Student: The target is flagellar assembly factor FliW from Alphaproteobacteria: MAPYDTHATLAHADASTCTASREEQMHTRFGTLTIKPEHKLEMPKGPFGFAGYTQFALADVPNQAASQFRILQSLEDASVSFIVLPIAADNGWIDAKDFQAACQSYCFDPNTSGLLLIATMRRDANGQVQTTVNMKAPIVLDTAHQLARQVVFTGEGYSIQHPLEL

The starting nanobody, numbered sequentially along its chain, is: EVQLVESGGGVVQPGGSLRLSCVASRIDFRSLIMAWYRQTPGNQRDWLATILYGGNTNYADSVKGRFTVSRDNAKNTVYLQMNSLRPEDTALYYCRDLIRNYWGQGTLVTVSS

Predicted structure:
């Protein structure tokens, strides 16, 4: 069994849909993205600064099959996109109690929920790409319910620009 | 898909040392964030240490100062150096790709008193 293979997970529940995946294409500032229905997400309050945007999808970065980053793309505005890093909730940088509290606050199941860290990439003075992730304001994602919320952790150990040192 | 294989487990006396290895099967995938966990029977897996691609690390309090995580990115390998081992360190040790959420099969460490 492949626990991350949605085809294997969905094989027994296909009575209402004959295909597990109906892909759409969307032209965005990152190029043409493939949008899968199972990767669509509702963000009821939107990302911070983007409260009017509630419909998103996670998509692969075009032409980078080995990339560990994903695109969180607004389905409402092709110009509103975020580079995100999915990460396990018990990762050693985000306190498990803070993750659990966030899930509880929004009625997310912590067993089917994970984290998306918003990434920022910028060039330094030497032309090298520096990548940081926002650990203070991650997005909590409940994949089983296709829901997500950006949260703010108030502890002093969380950085909005945590270096990945790529 | 990344496949992870741990090795280096074995039987060691209290106070001894072991070095665990975790090899990723795909050289063309960079494992940006890797972690070590351990599990005793009937318990959930406990996080021990995390290492970023560039070498930045963090440790659980229970192993800080005794365990050191390192990596050789050219070999797609992550190591766990375990020193000053105690009987309570007896467990099945796993590596994990924290981004793609892949686990190794585990390697057994037994610290016999």
């Amino acid at each position: 069994m492949a626990p991350y293979d949605t085809h294997a997970t969905l094989a027994h529940a296909d009575a209402s849909t004959c295909t597990a995946s109906r892909e759409e294409q969307m032209h965005t500032r990152f190029g043409t993205l493939t949008i899968k229905p199972e990767h669509k997400l509702e963000m009821p309050k939107g990302p911070f600064g983007f409260a009017g945007y509630t419909q998103f999808a996670l998509a692969d970065v075009p032409n980078q099959a080995a990339s560990q980053f994903r695109i969180l793309q607004s389905l409402e505005d092709a110009s509103v996109s975020f580079i995100v890093l999915p990460i396990a909730a018990d990762n050693g940088w985000i306190d498990a109690k803070d993750f659990q509290a966030a899930c509880q606050s929004y009625c997310f199941d912590p067993n089917t929920s994970g984290l998306l860290l918003i990434a920022t990439m910028r060039r330094d003075a030497n032309g090298q790409v520096q990548t940081t992730v926002n650990m203070k304001a991650p997005i909590v994602l409940d994949t089983a319910h296709q829901l997500a919320r950006q949260v703010v952790f108030t502890g002093e150990g969380y950085s909005i620009q945590h270096p990945l040192e790529l | 898909e990344v496949q992870l294989v741990e090795s280096g487990g074995g039987v060691v006396q209290p106070g001894g040392s072991l070095r665990l290895s975790c090899v990723a099967s795909r050289i063309d995938f960079r494992s940006l964030i890797m972690a070590w966990y351990r599990q005793t029977p009937g318990n959930q897996r406990d996080w021990l240490a995390t290492i970023l691609y560039g070498g930045n690390t963090n440790y659980a309090d229970s192993v800080k100062g005794r365990f050191t995580v390192s990596r050789d990115n050219a070999k797609n390998t992550v190591y766990l150096q375990m020193n000053s081992l105690r009987p309570e360190d007896t467990a099945l040790y796993y590596c994990r790709d924290l981004i793609r959420n892949y686990w190794g099969q585990g390697t057994l460490v037994t610290v016999s008193s």

Tutor: All structures and binding outcomes here are computed predictions, not measurements.

Student: What does the nanobody edit Ile33Phe do to the interaction with FliW?

Tutor: It is predicted to tighten it greatly. Ile33, in CDR1, only grazes the target's Leu85, Ile87 and Trp93, whereas phenylalanine packs against FliW's Ile87, Met135 and Leu164. The larger ring probably fills a hydrophobic space that isoleucine leaves partly empty. This mutant becomes the current lead.

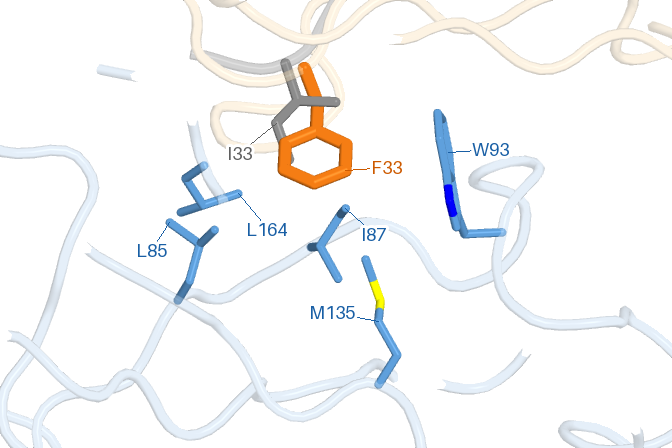
Ile33Phe beside FliW's Leu85, Ile87, Trp93, Met135 and Leu164, with the old side chain gray, the new one orange and target residues blue. Only one of the repeated predictions is pictured each time, with dashes for its possible hydrogen bonds; a bond that most other predictions lack is treated as absent in the text.

Student: Is it correct that adding Asn58Lys outperforms the current lead?

Tutor: Yes, it is predicted to bind better. In CDR2, Asn58 hydrogen-bonds to the backbone of the target's Gly92 and rests against neighboring Trp93. Lysine gives up that bond and keeps the packing. Its long aliphatic stem may suit the indole ring, but the contacts don't clearly explain the gain. The edit is kept.

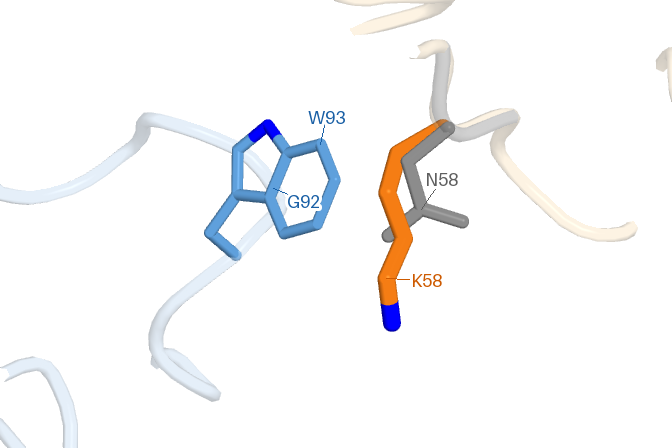
Asn58Lys beside FliW's Gly92 and Trp93.

Student: Does the mutant with Lys58Met and Arg100His bind less well than the current lead?

Tutor: Yes, far less well in the prediction. Met58 still touches the target's Trp93 and adds Gly92. In CDR3, Arg100 hydrogen-bonds to FliW's Gln68 and the backbone of Ala66, while the shorter histidine only leans on Gln68. Those lost bonds are a plausible cause, though the edits can't be separated. Neither is kept.

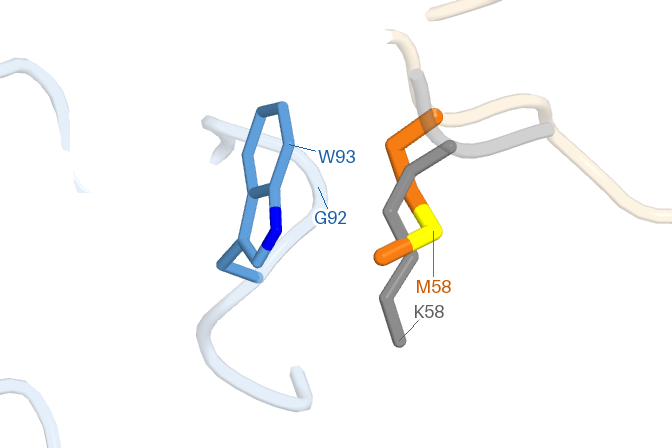
Lys58Met beside FliW's Gly92 and Trp93.

Student: How would Leu32Val change the interaction?

Tutor: It would be expected to weaken it. Leu32, in CDR1, lies against the target's Gln68, Phe69, Leu85 and Leu166. Valine keeps the backbone hydrogen bond to Gln68 and picks up FliW's Leu164, but loses Phe69 and Leu85. It seems too short to span this largely hydrophobic patch, so the current lead stands.

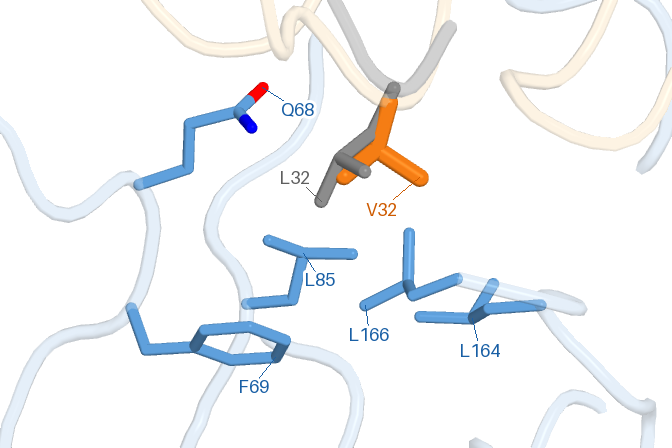
Leu32Val among FliW's Gln68, Phe69, Leu85, Leu164 and Leu166.

Student: What do Phe33Trp and Lys58Leu together do to the interaction?

Tutor: They are predicted to loosen it sharply. In the current lead, Phe33 nestles among the target's Leu85, Ile87, Met135 and Leu164, and Lys58 lies on FliW's Trp93. The mutant can't be placed reliably, so its contacts are unknown. Tryptophan may be too bulky for the space, but the leucine could also contribute. Both are dropped.

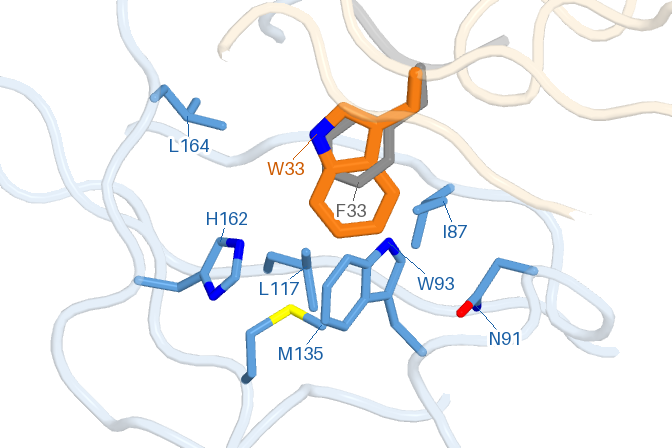
Phe33Trp with FliW residues including Ile87, Trp93, Met135 and Leu164.

Student: Is it correct that the mutant with Arg30Tyr and Arg100Val outperforms the current lead?

Tutor: No, its predicted binding is much worse. Position 30, in CDR1, bonds to the target's Gln68 through its backbone, which tyrosine does too. Val100, however, has no lasting contact with FliW, forfeiting arginine's hydrogen bonds to Ala66 and Gln68. That again points to Arg100 without isolating it. Neither edit stays.

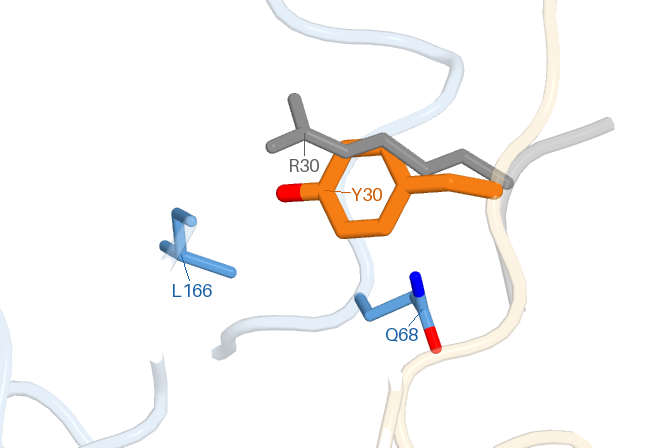
Arg30Tyr beside FliW's Gln68 and Leu166.

Student: Does the mutant with Tyr53Phe and Ile99Met bind less well than the current lead?

Tutor: Yes, it is modelled as binding much less well. In CDR2, Phe53 touches the target's Leu166 just as tyrosine does. In CDR3, Ile99 meets FliW's Gln68, Leu85 and Ile87, and methionine loses Ile87. The framework's Tyr37 also stops packing against the target's Asp90. Flexible methionine may fit less snugly, but these modest changes don't fully explain so large a drop. Both edits are discarded.

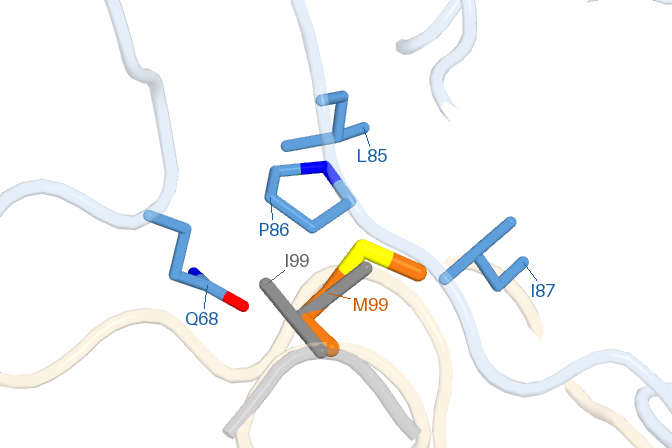
Ile99Met beside FliW's Gln68, Leu85, Pro86 and Ile87.

Student: How would Leu32Ile with Leu52Ile change the interaction?

Tutor: They would strengthen it, by the prediction. Ile32 keeps all of leucine's partners and adds the target's Leu164. Ile52, in CDR2, stays on FliW's Trp93 and also reaches Leu164, whose backbone now bonds to that of the nanobody's Gly54. Moving the side-chain branches seems to enclose Leu164 better, although Arg100 loses its bond to the target's Gln68. Neither edit can take sole credit, and both join the current lead.

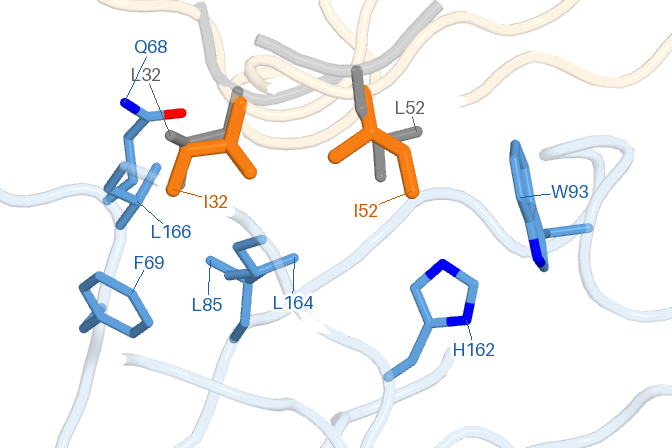
Leu32Ile and Leu52Ile with FliW residues including Phe69, Leu85, Trp93 and Leu164.

Student: What do Thr50Leu and Arg96Lys do to the interaction?

Tutor: They loosen the predicted interaction severely. Thr50, in CDR2, hydrogen-bonds to the backbone of the target's Asn91 and touches Trp93, while Arg96, in CDR3, forms a salt bridge with FliW's Asp90. No trustworthy arrangement emerges for the mutant. Leucine lacks threonine's hydroxyl, and lysine keeps the charge with a different reach and shape, so either could be responsible. The current lead is unchanged.

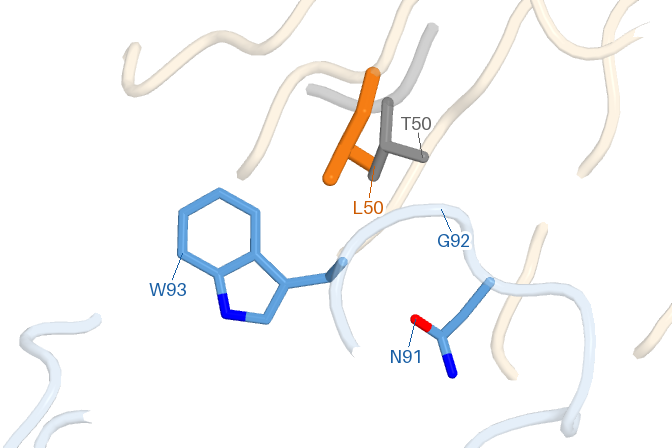
Thr50Leu beside FliW's Asn91, Gly92 and Trp93.

Student: Is it correct that Phe33Ser with Leu98Tyr outperforms the current lead?

Tutor: No, it is predicted to fall far short, and how it would sit on FliW is uncertain. Serine removes the ring that meets the target's hydrophobic cluster. Leu98, in CDR3, touches FliW's Ile87 and Asn91 and pairs backbones with Ala88, an arrangement that bulkier tyrosine might disturb. Both explanations are inferences, and neither edit is kept.

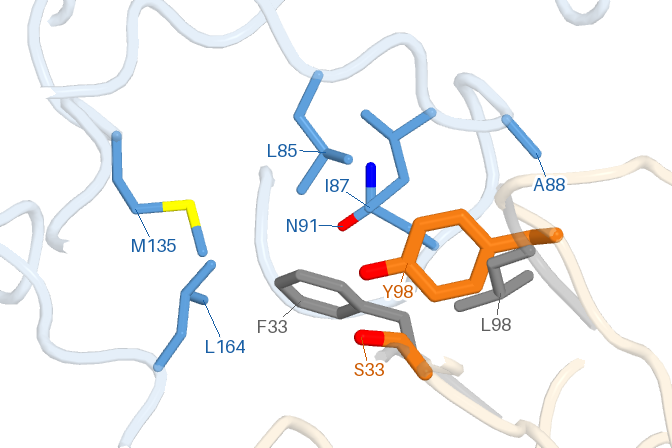
Leu98Tyr and Phe33Ser, laid onto the earlier design's pose, with FliW's Leu85, Ile87, Ala88, Asn91, Met135 and Leu164.

Student: Does the Tyr53Asn mutant bind less well than the current lead?

Tutor: Yes, its computed binding is weaker. Asparagine trades tyrosine's packing against the target's Leu166 for a hydrogen bond to the backbone of Glu165. The nanobody's Ile52 and Gly54 also lose their hold on FliW's Leu164. The new bond apparently can't make up for the ring, so Tyr53 stays.

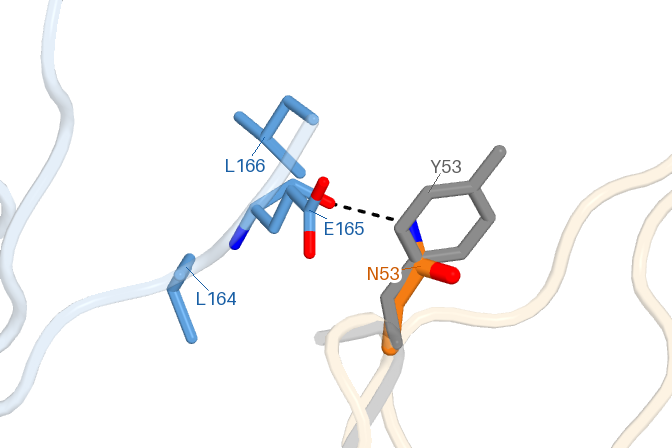
Tyr53Asn beside FliW's Leu164, Glu165 and Leu166.

Student: How would Ile32Pro with Lys58Arg change the interaction?

Tutor: The pair is expected to weaken it greatly. Arg58 packs against the target's Trp93 and bonds to its backbone, as lysine does in the current lead. Proline, which has no backbone NH, loses the hydrogen bond to FliW's Gln68, along with contact with Phe69 and Leu166. That makes it the likelier cause, though both edits are dropped.

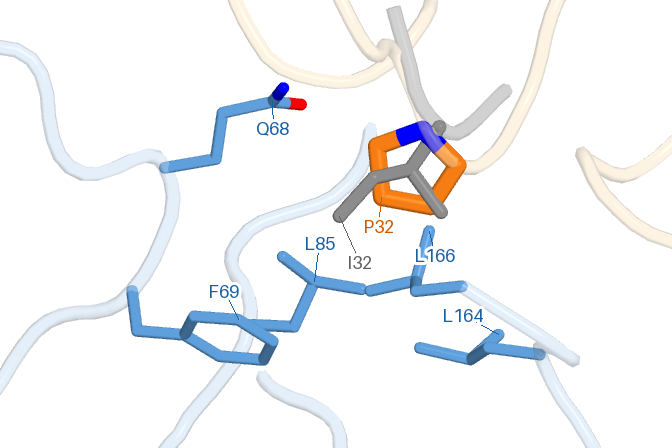
Ile32Pro among FliW's Gln68, Phe69, Leu85, Leu164 and Leu166.

Student: What does Ile32Asn do to the interaction?

Tutor: It loosens it greatly in the prediction. Of isoleucine's partners on FliW, asparagine keeps only Leu164, and even the backbone bond to Gln68 goes. The nanobody's Phe33, Ile52 and Tyr53 lose hydrophobic contacts too. A polar amide probably suits this oily patch poorly and unsettles the surrounding packing. Ile32 stays.

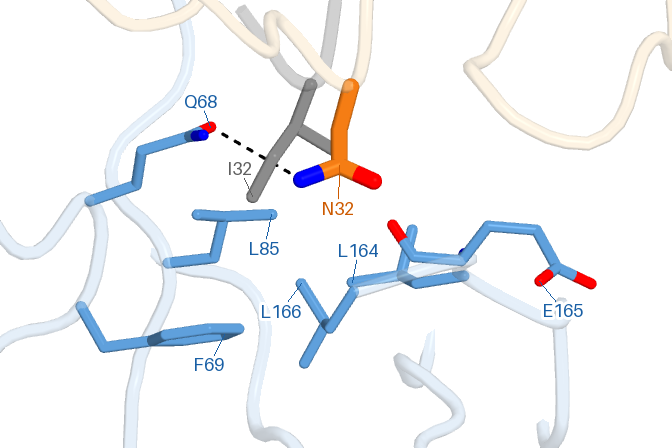
Ile32Asn with FliW residues including Gln68, Phe69, Leu85, Leu164 and Leu166.

Student: Is it correct that Ile99Leu outperforms the current lead?

Tutor: No, it is predicted to underperform. Leucine meets the same target residues, Gln68, Leu85 and Ile87, but the nanobody's Ile32 and Phe33 both lose touch with Leu85. The different branching may interfere with how those neighbors pack. The edit is not kept.

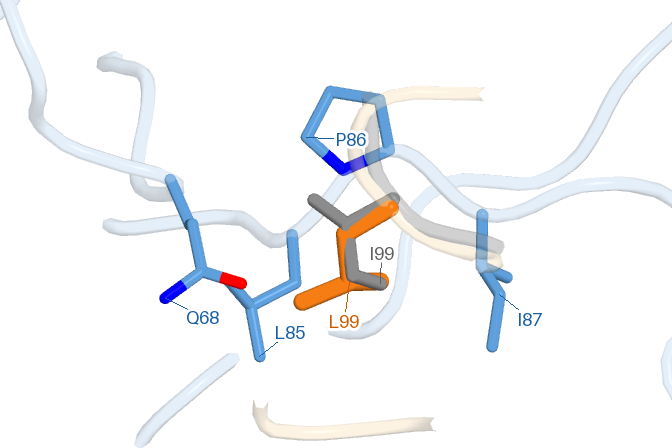
Ile99Leu beside FliW's Gln68, Leu85, Pro86 and Ile87.

Student: Does the mutant with Asn56Tyr and Ile99Asn bind less well than the current lead?

Tutor: No, it is predicted to bind better. In CDR2, Asn56 touches only the target's Trp93, while tyrosine also covers His162, Pro163 and Glu165 and hydrogen-bonds to that glutamate. Asn99 loses FliW's Ile87 but keeps Gln68 and Leu85 and bonds to the backbone of Pro86. The nanobody's Tyr37 also gains packing and a hydrogen bond with the target's Asp90. Broader aromatic coverage and an amide with a bonding partner may both help, but their shares are unknown. Both edits are kept.

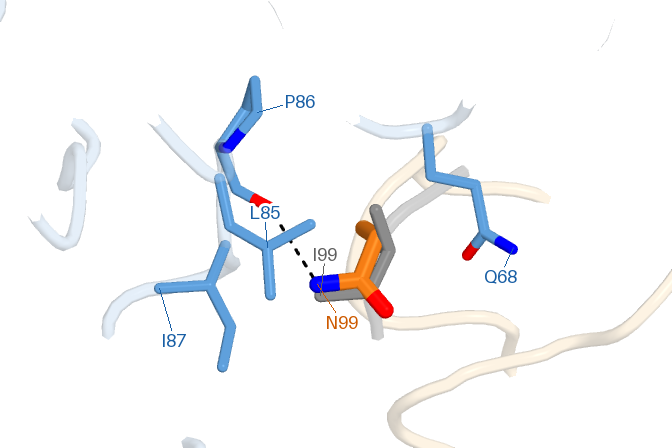
Ile99Asn beside FliW's Gln68, Leu85, Pro86 and Ile87.

Student: Which design is best overall?

Tutor: The one carrying Leu32Ile, Ile33Phe, Leu52Ile, Asn56Tyr, Asn58Lys and Ile99Asn. It is predicted to bind far better than the start, with a confidently modelled interface: EVQLVESGGGVVQPGGSLRLSCVASRIDFRSIFMAWYRQTPGNQRDWLATIIYGGYTKYADSVKGRFTVSRDNAKNTVYLQMNSLRPEDTALYYCRDLNRNYWGQGTLVTVSS

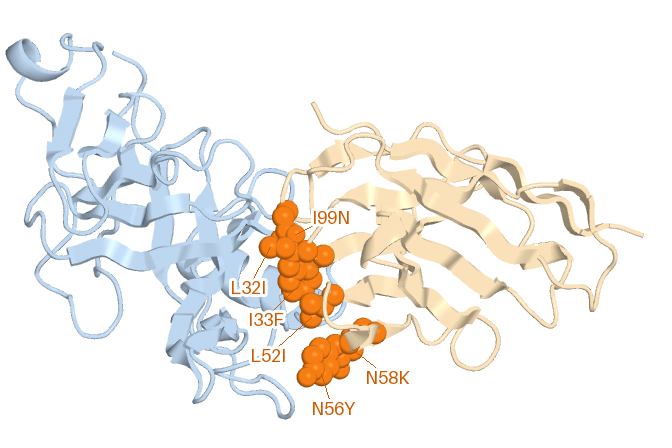
The final complex, with FliW pale blue, the nanobody pale orange and side chains that differ from the start as orange spheres.

Student: So what does FliW want from a binder?

Tutor: The predictions favor closely fitted hydrophobic packing over the target's Phe69, Leu85, Ile87, Met135, Leu164 and Leu166. On the nanobody, that means phenylalanine at 33, the clearest single gain, an aliphatic residue at 32 long enough to reach Phe69, and a ring at 53. Around FliW's Trp93, they favor the nanobody's Lys58, along with Ile52 and Tyr56, each of those two seen only with another edit.

They also favor keeping the polar anchors: the nanobody's Arg96 and Tyr37 at the target's Asp90, Thr50 at the target's Asn91, and Arg100 at the target's Gln68. That evidence comes from paired edits, and for Tyr37 from contacts alone. Nanobody position 99 seems to depend on precise fit, since leucine fares worse than isoleucine, while a hydrogen-bonding asparagine appears in the best design.

The predictions disfavor short or polar residues at 32 and, less certainly, proline there or a much larger or smaller residue at 33. Even a conservative swap can cost predicted binding, so its effect on neighboring residues deserves as much attention as its own contacts.